# Nanobody mutations against a CENP-V/GFA domain-containing protein

The target, a CENP-V/GFA domain-containing protein from leotiomyceta: MEEPVIYYGSCLCGGITYTLTGEPEQVVACYCSHCQKNAGSKYQIFAKYPSSSIDIEDPSDSMRYYTITKGTESGLPKEKHFCGNCGCTLWTVPWKHGGDIKLVRTSLIENGLAHFKPKAEIHKGQWTSDAL

The starting nanobody, numbered sequentially along its chain: EVQLVESGGGLVQPGGSLRLSCTASGMIFIDPVLGWYRQAPGNQRELAATIFPDGTTIYADSVKGRFTISRDKNTVYLQMNSLKPEDTAVYYCHLRDQSNRRYPPGYWGQGTQVTVSS

Predicted starting complex, target first:
Amino acid sequence: MEEPVIYYGSCLCGGITYTLTGEPEQVVACYCSHCQKNAGSKYQIFAKYPSSSIDIEDPSDSMRYYTITKGTESGLPKEKHFCGNCGCTLWTVPWKHGGDIKLVRTSLIENGLAHFKPKAEIHKGQWTSDAL
Amino acid sequence: EVQLVESGGGLVQPGGSLRLSCTASGMIFIDPVLGWYRQAPGNQRELAATIFPDGTTIYADSVKGRFTISRDKNTVYLQMNSLKPEDTAVYYCHLRDQSNRRYPPGYWGQGTQVTVSS
């Protein structure tokens, strides 16, 4: 009998924790302006998971969201979910699939940056001025 | 208890039209965001159209120019013209309560089948 792998993650303050069951569908480095702002960096690494694979514990009801309706690649809205206590962004949820997919920030997952190495880069031209 | 009831699905020839409707009952929402999603066999569920309280609409590229979403209070409509076999799917009504702090913030209908068959 084989058990699926489980990964653990949390926001900065630890008030929101979650588990991810199994491997992600995709790991991507995204250079779009929304990811740059959310990460405070040139890019954001996210792991694409079905929402059904994510179990969330938020006993203090700290999670908040912000809906992004303009400037999205798909032309469709998406939400960022974040901890209202510490401000840490957990994931982006595109409306395209009715909330069935979460784009999970890998830096919040235990050992996540080492384990979830991106095999794809998207929107790299949006930021790639070599004048840096 | 919130219930969303869809109607208007059915079988139609390519190039034909259907009008879906969905009424929310059980609670009054002040500023709901209403929408239609669809799921074809073997595919992920996808947004087709959304209408915001201020009347702003958003459409998936695959339906732009052919589908029109509209609303009257807590009833949402989807006028589907120039239907193609690719539009065959179960269509779900969705109501999003913008006061909800946690995802997923909303309610789903049971779905209505639309079949476009040549």

No binding was measured; every structure and outcome here is a computed prediction.

## Phe52Leu, Ile58Phe and Arg102Ser

Do Phe52Leu, Ile58Phe and Arg102Ser enhance predicted binding over the starting nanobody?

Yes, it is enhanced, and this mutant becomes the reference. In CDR2, Phe58 keeps isoleucine's contact with target Pro77 and adds target Thr69, while the smaller Leu52 loosens its hold on target Thr69 and Trp95. In CDR3, Ser102 only grazes the target, much as arginine does. No mutation can take the credit alone.

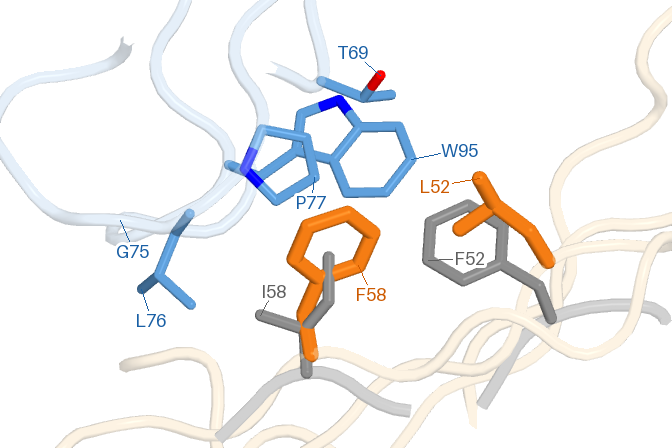
Ile58Phe and Phe52Leu near target Thr69, Pro77 and Trp95, with old side chains gray, new ones orange and target residues blue. In every panel, a dashed line is a polar contact in that particular model; only those that persist from model to model count as bonds in the text.

## Phe58Met, Arg96Tyr and Ser99Leu

How does predicted affinity change with Phe58Met, Arg96Tyr and Ser99Leu?

It falls sharply, and the reference stays. The mutant has no reliable pose, so its contacts are unknown. In the reference, CDR3's Arg96 forms a salt bridge with target Glu79, which neutral tyrosine cannot reproduce. That is a plausible cause, though Phe58's packing is also at stake; Ser99 has no steady contact to lose.

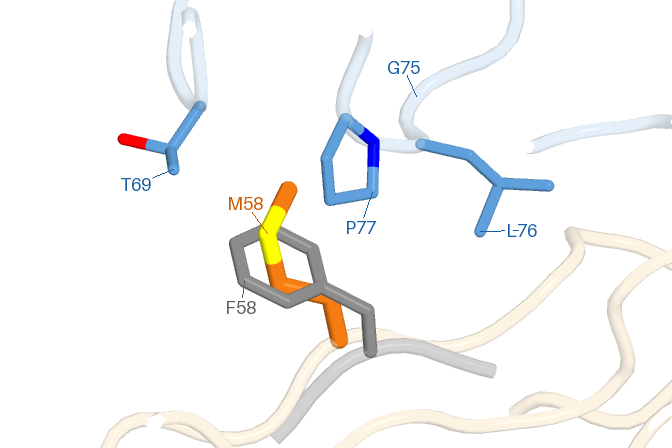
Phe58Met near target Thr69, Leu76 and Pro77.

## Thr50Ala, Phe58Trp and Ser99Glu

Is the mutant with Thr50Ala, Phe58Trp and Ser99Glu predicted to bind worse than the reference?

Yes, far worse, and it is discarded. Its placement on the target is uncertain. Alanine shortens CDR2's Thr50, which rests against target Trp95, tryptophan adds bulk beside target Thr69 and Pro77, and glutamate adds charge to CDR3. Any of these could be responsible.

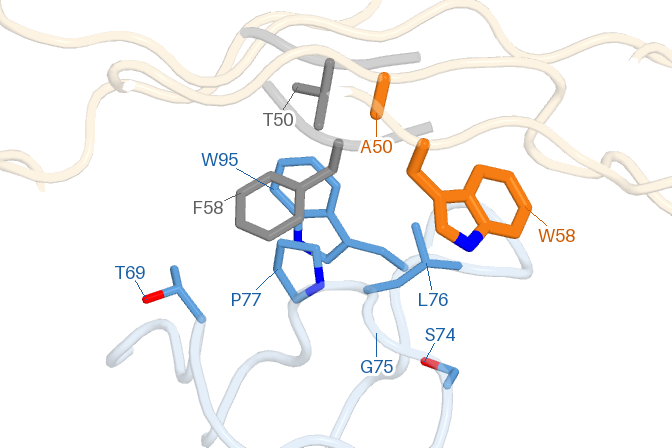
Phe58Trp and Thr50Ala near target Thr69, Pro77 and Trp95.

## Phe58Val

If the reference acquires Phe58Val, which way does predicted binding move?

Probably nowhere, so Phe58 is kept. Valine gives up target Thr69 but touches target Leu76 and holds on to Pro77. This patch appears to accept a small hydrophobic side chain about as readily as an aromatic ring.

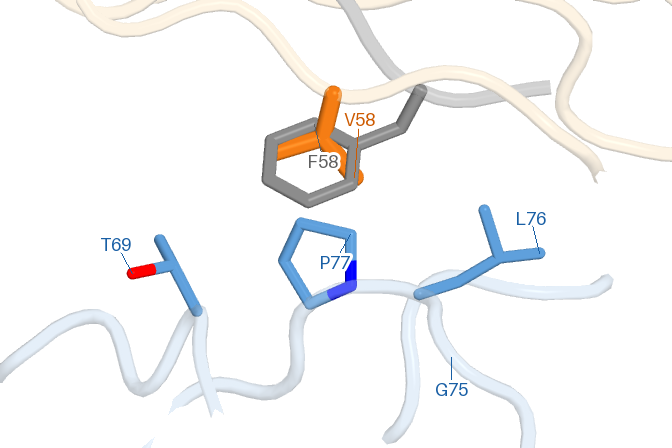
Phe58Val near target Thr69, Leu76 and Pro77.

## Thr57Pro and Gln98Tyr

Do Thr57Pro and Gln98Tyr tend to improve or spoil predicted binding?

They improve it, giving a new reference. In CDR3, Gln98 hydrogen-bonds to target Tyr65, whereas Tyr98 lies against target Tyr65 and Trp95 and hydrogen-bonds to Glu79. A ring with a hydroxyl suits such aromatic and acidic neighbors. The binder's Ser102 also gains hydrogen bonds to the backbone of target Asp61 and Met63. CDR2 position 57 makes no steady contact before or after, so Tyr98 is the likelier contributor, though it is not tested alone.

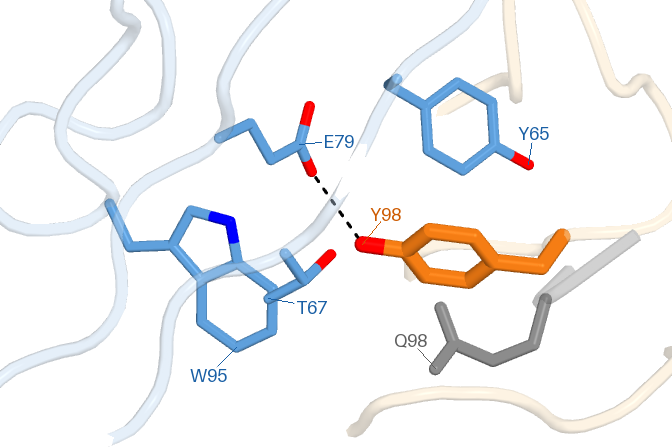
Gln98Tyr among target Tyr65, Thr67, Glu79 and Trp95.

## Leu52Met, Tyr59Leu and Tyr103Leu

Is the mutant with Leu52Met, Tyr59Leu and Tyr103Leu a predicted downgrade?

Yes, and the reference stands. CDR3's Tyr103 hydrogen-bonds to target Asp58 and lies against it and Met63. Leucine has no hydroxyl and sits by target Tyr65 and His81 instead, while the binder's Ser102 loses its bonds to the target backbone. Contacts at CDR2 positions 52 and 59 hardly change, which points toward position 103.

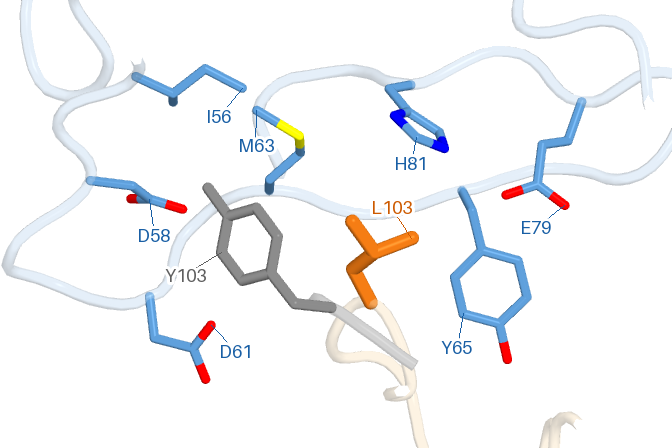
Tyr103Leu among target Asp58, Met63, Tyr65 and His81.

## Tyr59Arg, Arg101Met and Ser102Leu

Is predicted binding enhanced by Tyr59Arg, Arg101Met and Ser102Leu?

No, it is greatly diminished, and the mutant is dropped. Leu102 still touches target Met63 but loses serine's hydrogen bonds to target Asp61, Met63 and Arg64. Met101 gives up CDR3's contact with target Arg64, and position 59 still only brushes target Leu76. The lost polar contacts probably outweigh any relief from separating two positive charges.

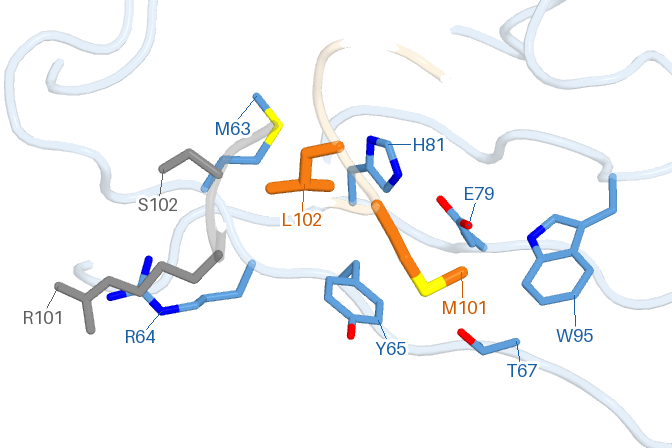
Ser102Leu and Arg101Met near target Met63, Arg64 and Tyr65, with the reference laid onto the mutant's pose.

## Tyr103Glu

What happens to predicted affinity with Tyr103Glu?

It falls steeply, so Tyr103 stays. Glutamate loses target Asp58 and Met63 and only skims target Ile54 and Ile56, and the binder's Ser102 loses its hydrogen bonds too. This lone mutation shows that the position matters. Glutamate lacks the ring and hydroxyl, and target Asp58 may repel it.

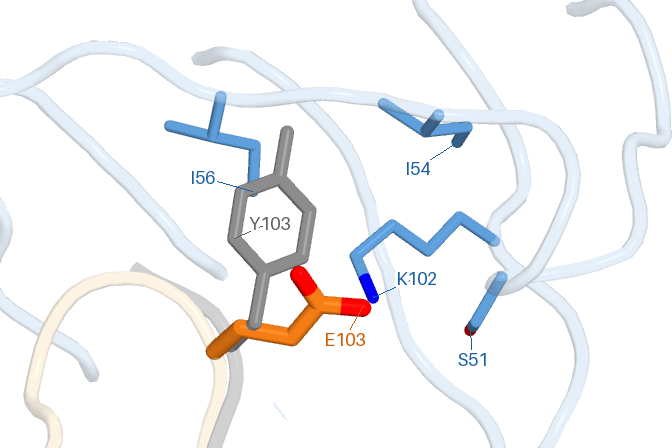
Tyr103Glu near target Ile54 and Ile56, with the reference laid onto the mutant's pose.

## Tyr98Glu, Arg101Pro and Ser102Arg

Is the mutant with Tyr98Glu, Arg101Pro and Ser102Arg expected to bind worse than the reference?

Yes, worse, so it is set aside. Glu98 trades tyrosine's contacts with target Tyr65, Glu79 and Trp95 for a hydrogen bond to target Thr67. Pro101 makes only glancing contact, and Arg102 replaces serine's hydrogen bonds with a salt bridge to target Asp61. The new pairings apparently do not make up for the losses.

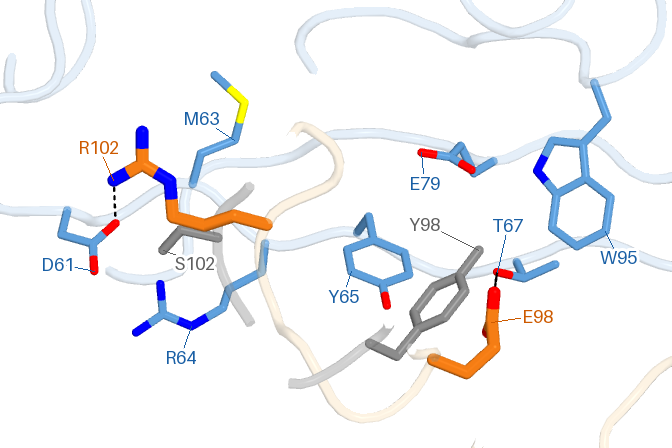
Ser102Arg and Tyr98Glu near target Asp61, Tyr65, Thr67 and Glu79.

## Tyr98Asn and Asn100Asp

If the reference acquires Tyr98Asn and Asn100Asp, where does predicted binding go?

Far downward, most likely, and neither is kept. Asn98 hydrogen-bonds to target Tyr65 but no longer packs against it or target Trp95. At CDR3 position 100, the backbone hydrogen bond to target Tyr65 disappears, and Ser102's bonds go as well. The whole loop seems less well anchored.

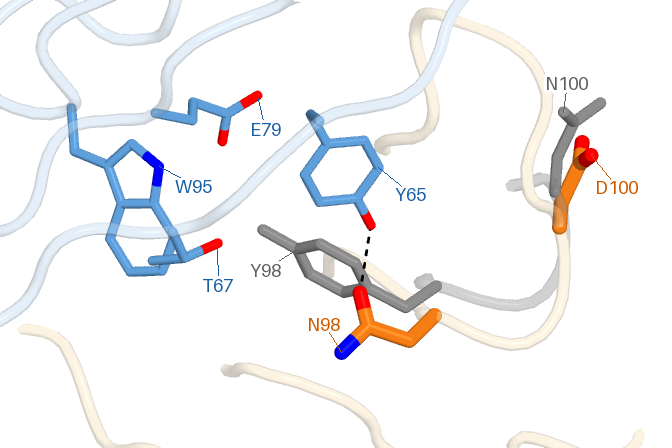
Tyr98Asn and Asn100Asp near target Tyr65, Glu79 and Trp95.

## Tyr98Arg and Ser102Val

Do Tyr98Arg and Ser102Val tend to improve or spoil modelled binding?

They spoil it, leaving the reference unchanged. Both new side chains merely graze target Tyr65. Arginine might in principle pair with target Glu79, but no such bridge forms, and valine has no hydroxyl to stand in for serine's. Either loss could explain the decline.

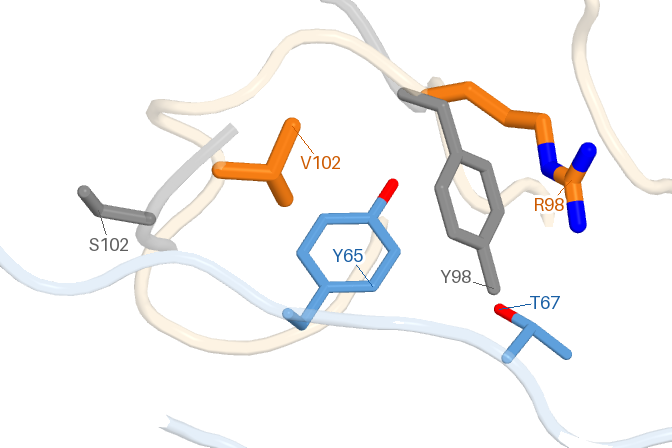
Ser102Val and Tyr98Arg near target Tyr65 and Thr67, with the reference laid onto the mutant's pose.

## Pro105Ile

Should the Pro105Ile mutant be considered a predicted downgrade?

No, it is an upgrade and becomes the reference. Neither residue at this CDR3 position touches the target steadily, so direct contacts do not explain the gain. Elsewhere, the binder's Tyr37, His94 and Tyr103 gain contacts with target His97, Gly98 and Ile56, respectively. Removing proline's backbone constraint may let the loop settle differently.

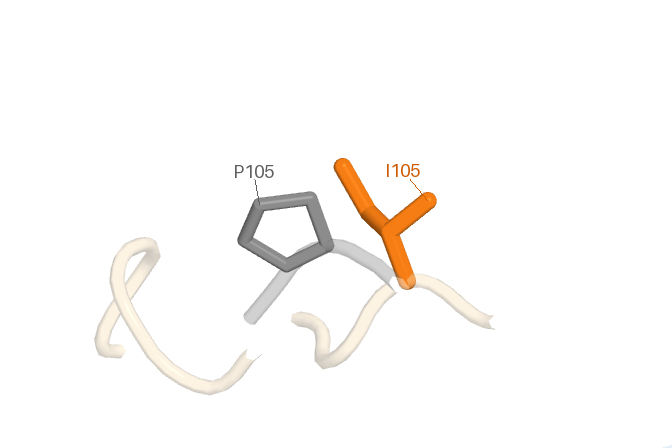
Pro105Ile, with no target residue close enough to be drawn.

## Val33Ala, Arg96Asp and Arg101Glu

Do Val33Ala, Arg96Asp and Arg101Glu enhance computed binding?

No, it is severely diminished, and the reference stays. No dependable pose emerges. Alanine trims CDR1's Val33, which rests on target Trp95, and aspartate reverses the charge that pairs with target Glu79. Glu101 could in principle attract target Arg64, but its own effect cannot be separated out.

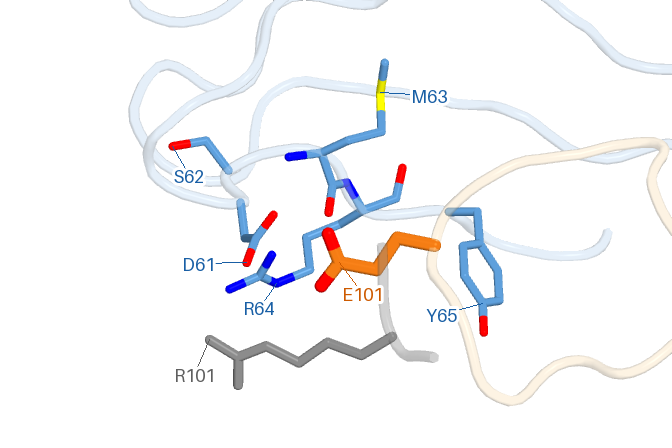
Arg101Glu near target Asp61, Arg64 and Tyr65, with the mutant laid onto the reference's pose.

## Arg96Asp and Tyr98Trp

How does predicted affinity respond to Arg96Asp and Tyr98Trp?

It drops sharply, and the mutant is discarded. Asp96 puts a negative charge near target Glu79, turning attraction into likely repulsion. Trp98 still packs against target Tyr65 and Glu79 but loses tyrosine's hydrogen bonds and its contact with target Trp95. The pose shifts, and the binder's Arg101 pairs with target Glu79 instead, evidently without compensating.

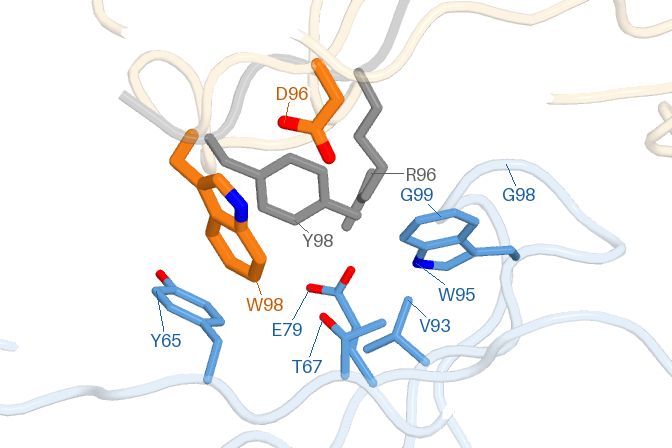
Tyr98Trp and Arg96Asp near target Tyr65, Glu79 and Trp95.

## Arg101Leu and Pro104Lys

Is the mutant with Arg101Leu and Pro104Lys predicted to bind worse than the reference?

Yes, much worse, so neither is adopted. Leu101 leaves target Arg64 and scarcely reaches target Tyr65. CDR3's Pro104 rests against that same tyrosine, whereas lysine finds no steady partner. Lost packing or a more flexible loop could be the cause.

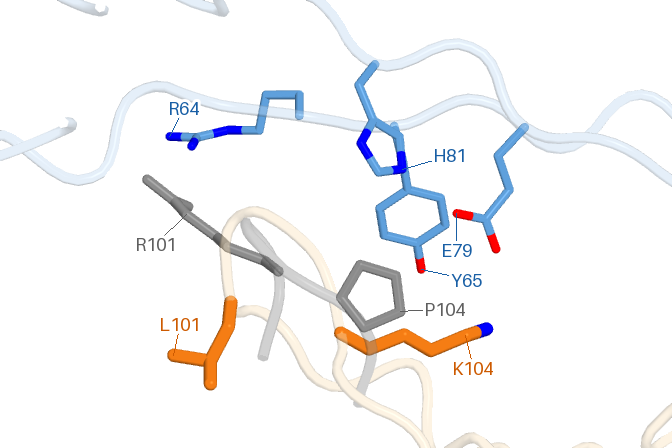
Arg101Leu and Pro104Lys near target Arg64, Tyr65 and His81.

## Arg96His

If the reference acquires Arg96His, which way does predicted binding move?

Steeply downward, most likely, so Arg96 remains. Histidine, shorter and mostly uncharged, lies against target Trp95 and makes no salt bridge to target Glu79. The binder's Tyr98 also loses its packing on that glutamate. This lone mutation suggests that the bridge is central, consistent with the large predicted losses in the mutants carrying Tyr96 or Asp96.

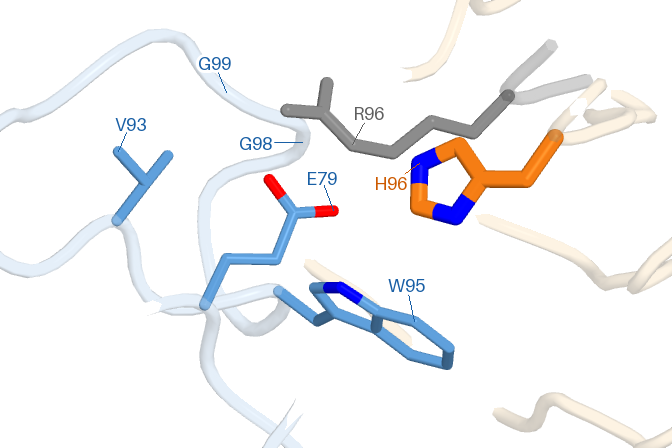
Arg96His near target Glu79, Val93 and Trp95.

## What the target wants from a binder

The best design overall carries Phe52Leu, Thr57Pro, Ile58Phe, Gln98Tyr, Arg102Ser and Pro105Ile. It is predicted to bind far better than the starting nanobody, with a confidently modelled interface.

Its sequence: EVQLVESGGGLVQPGGSLRLSCTASGMIFIDPVLGWYRQAPGNQRELAATILPDGTPFYADSVKGRFTISRDKNTVYLQMNSLKPEDTAVYYCHLRDYSNRSYPIGYWGQGTQVTVSS

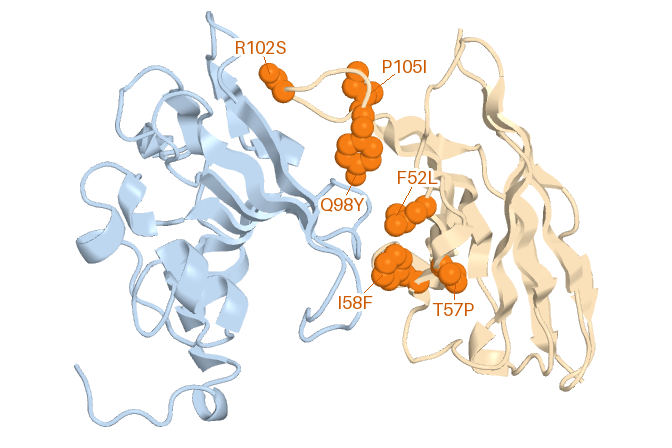
The final complex, with the target pale blue, the binder pale orange and the side chains that differ from the start as orange spheres.

The predictions favor a CDR3 with a long, positive arginine at 96 to pair with target Glu79, and tyrosines that both pack and hydrogen-bond: Tyr98 among target Tyr65, Glu79 and Trp95, and Tyr103 by target Asp58 and Met63. They also favor small, polar Ser102 against the target backbone and isoleucine over proline at 105. Only at 96, 103 and 105 do single mutations support these preferences.

Around this loop, the modelled interface is largely hydrophobic. The binder's Val33, Thr50 and Leu52 rest on target Trp95, and either phenylalanine or valine at 58 covers target Pro77. Framework residues Tyr37, Arg45, Leu47 and Trp108, never mutated here, hold the target loop from Trp95 to Asp100.

The predictions argue most clearly against removing the positive charge at binder position 96 or putting an acid at 103. More tentatively, they disfavor replacing Tyr98, enlarging Ser102, or changing Asn100, Arg101 or Pro104. Even though Arg101 sits beside the like-charged target Arg64, every mutant that replaces it is predicted to bind worse.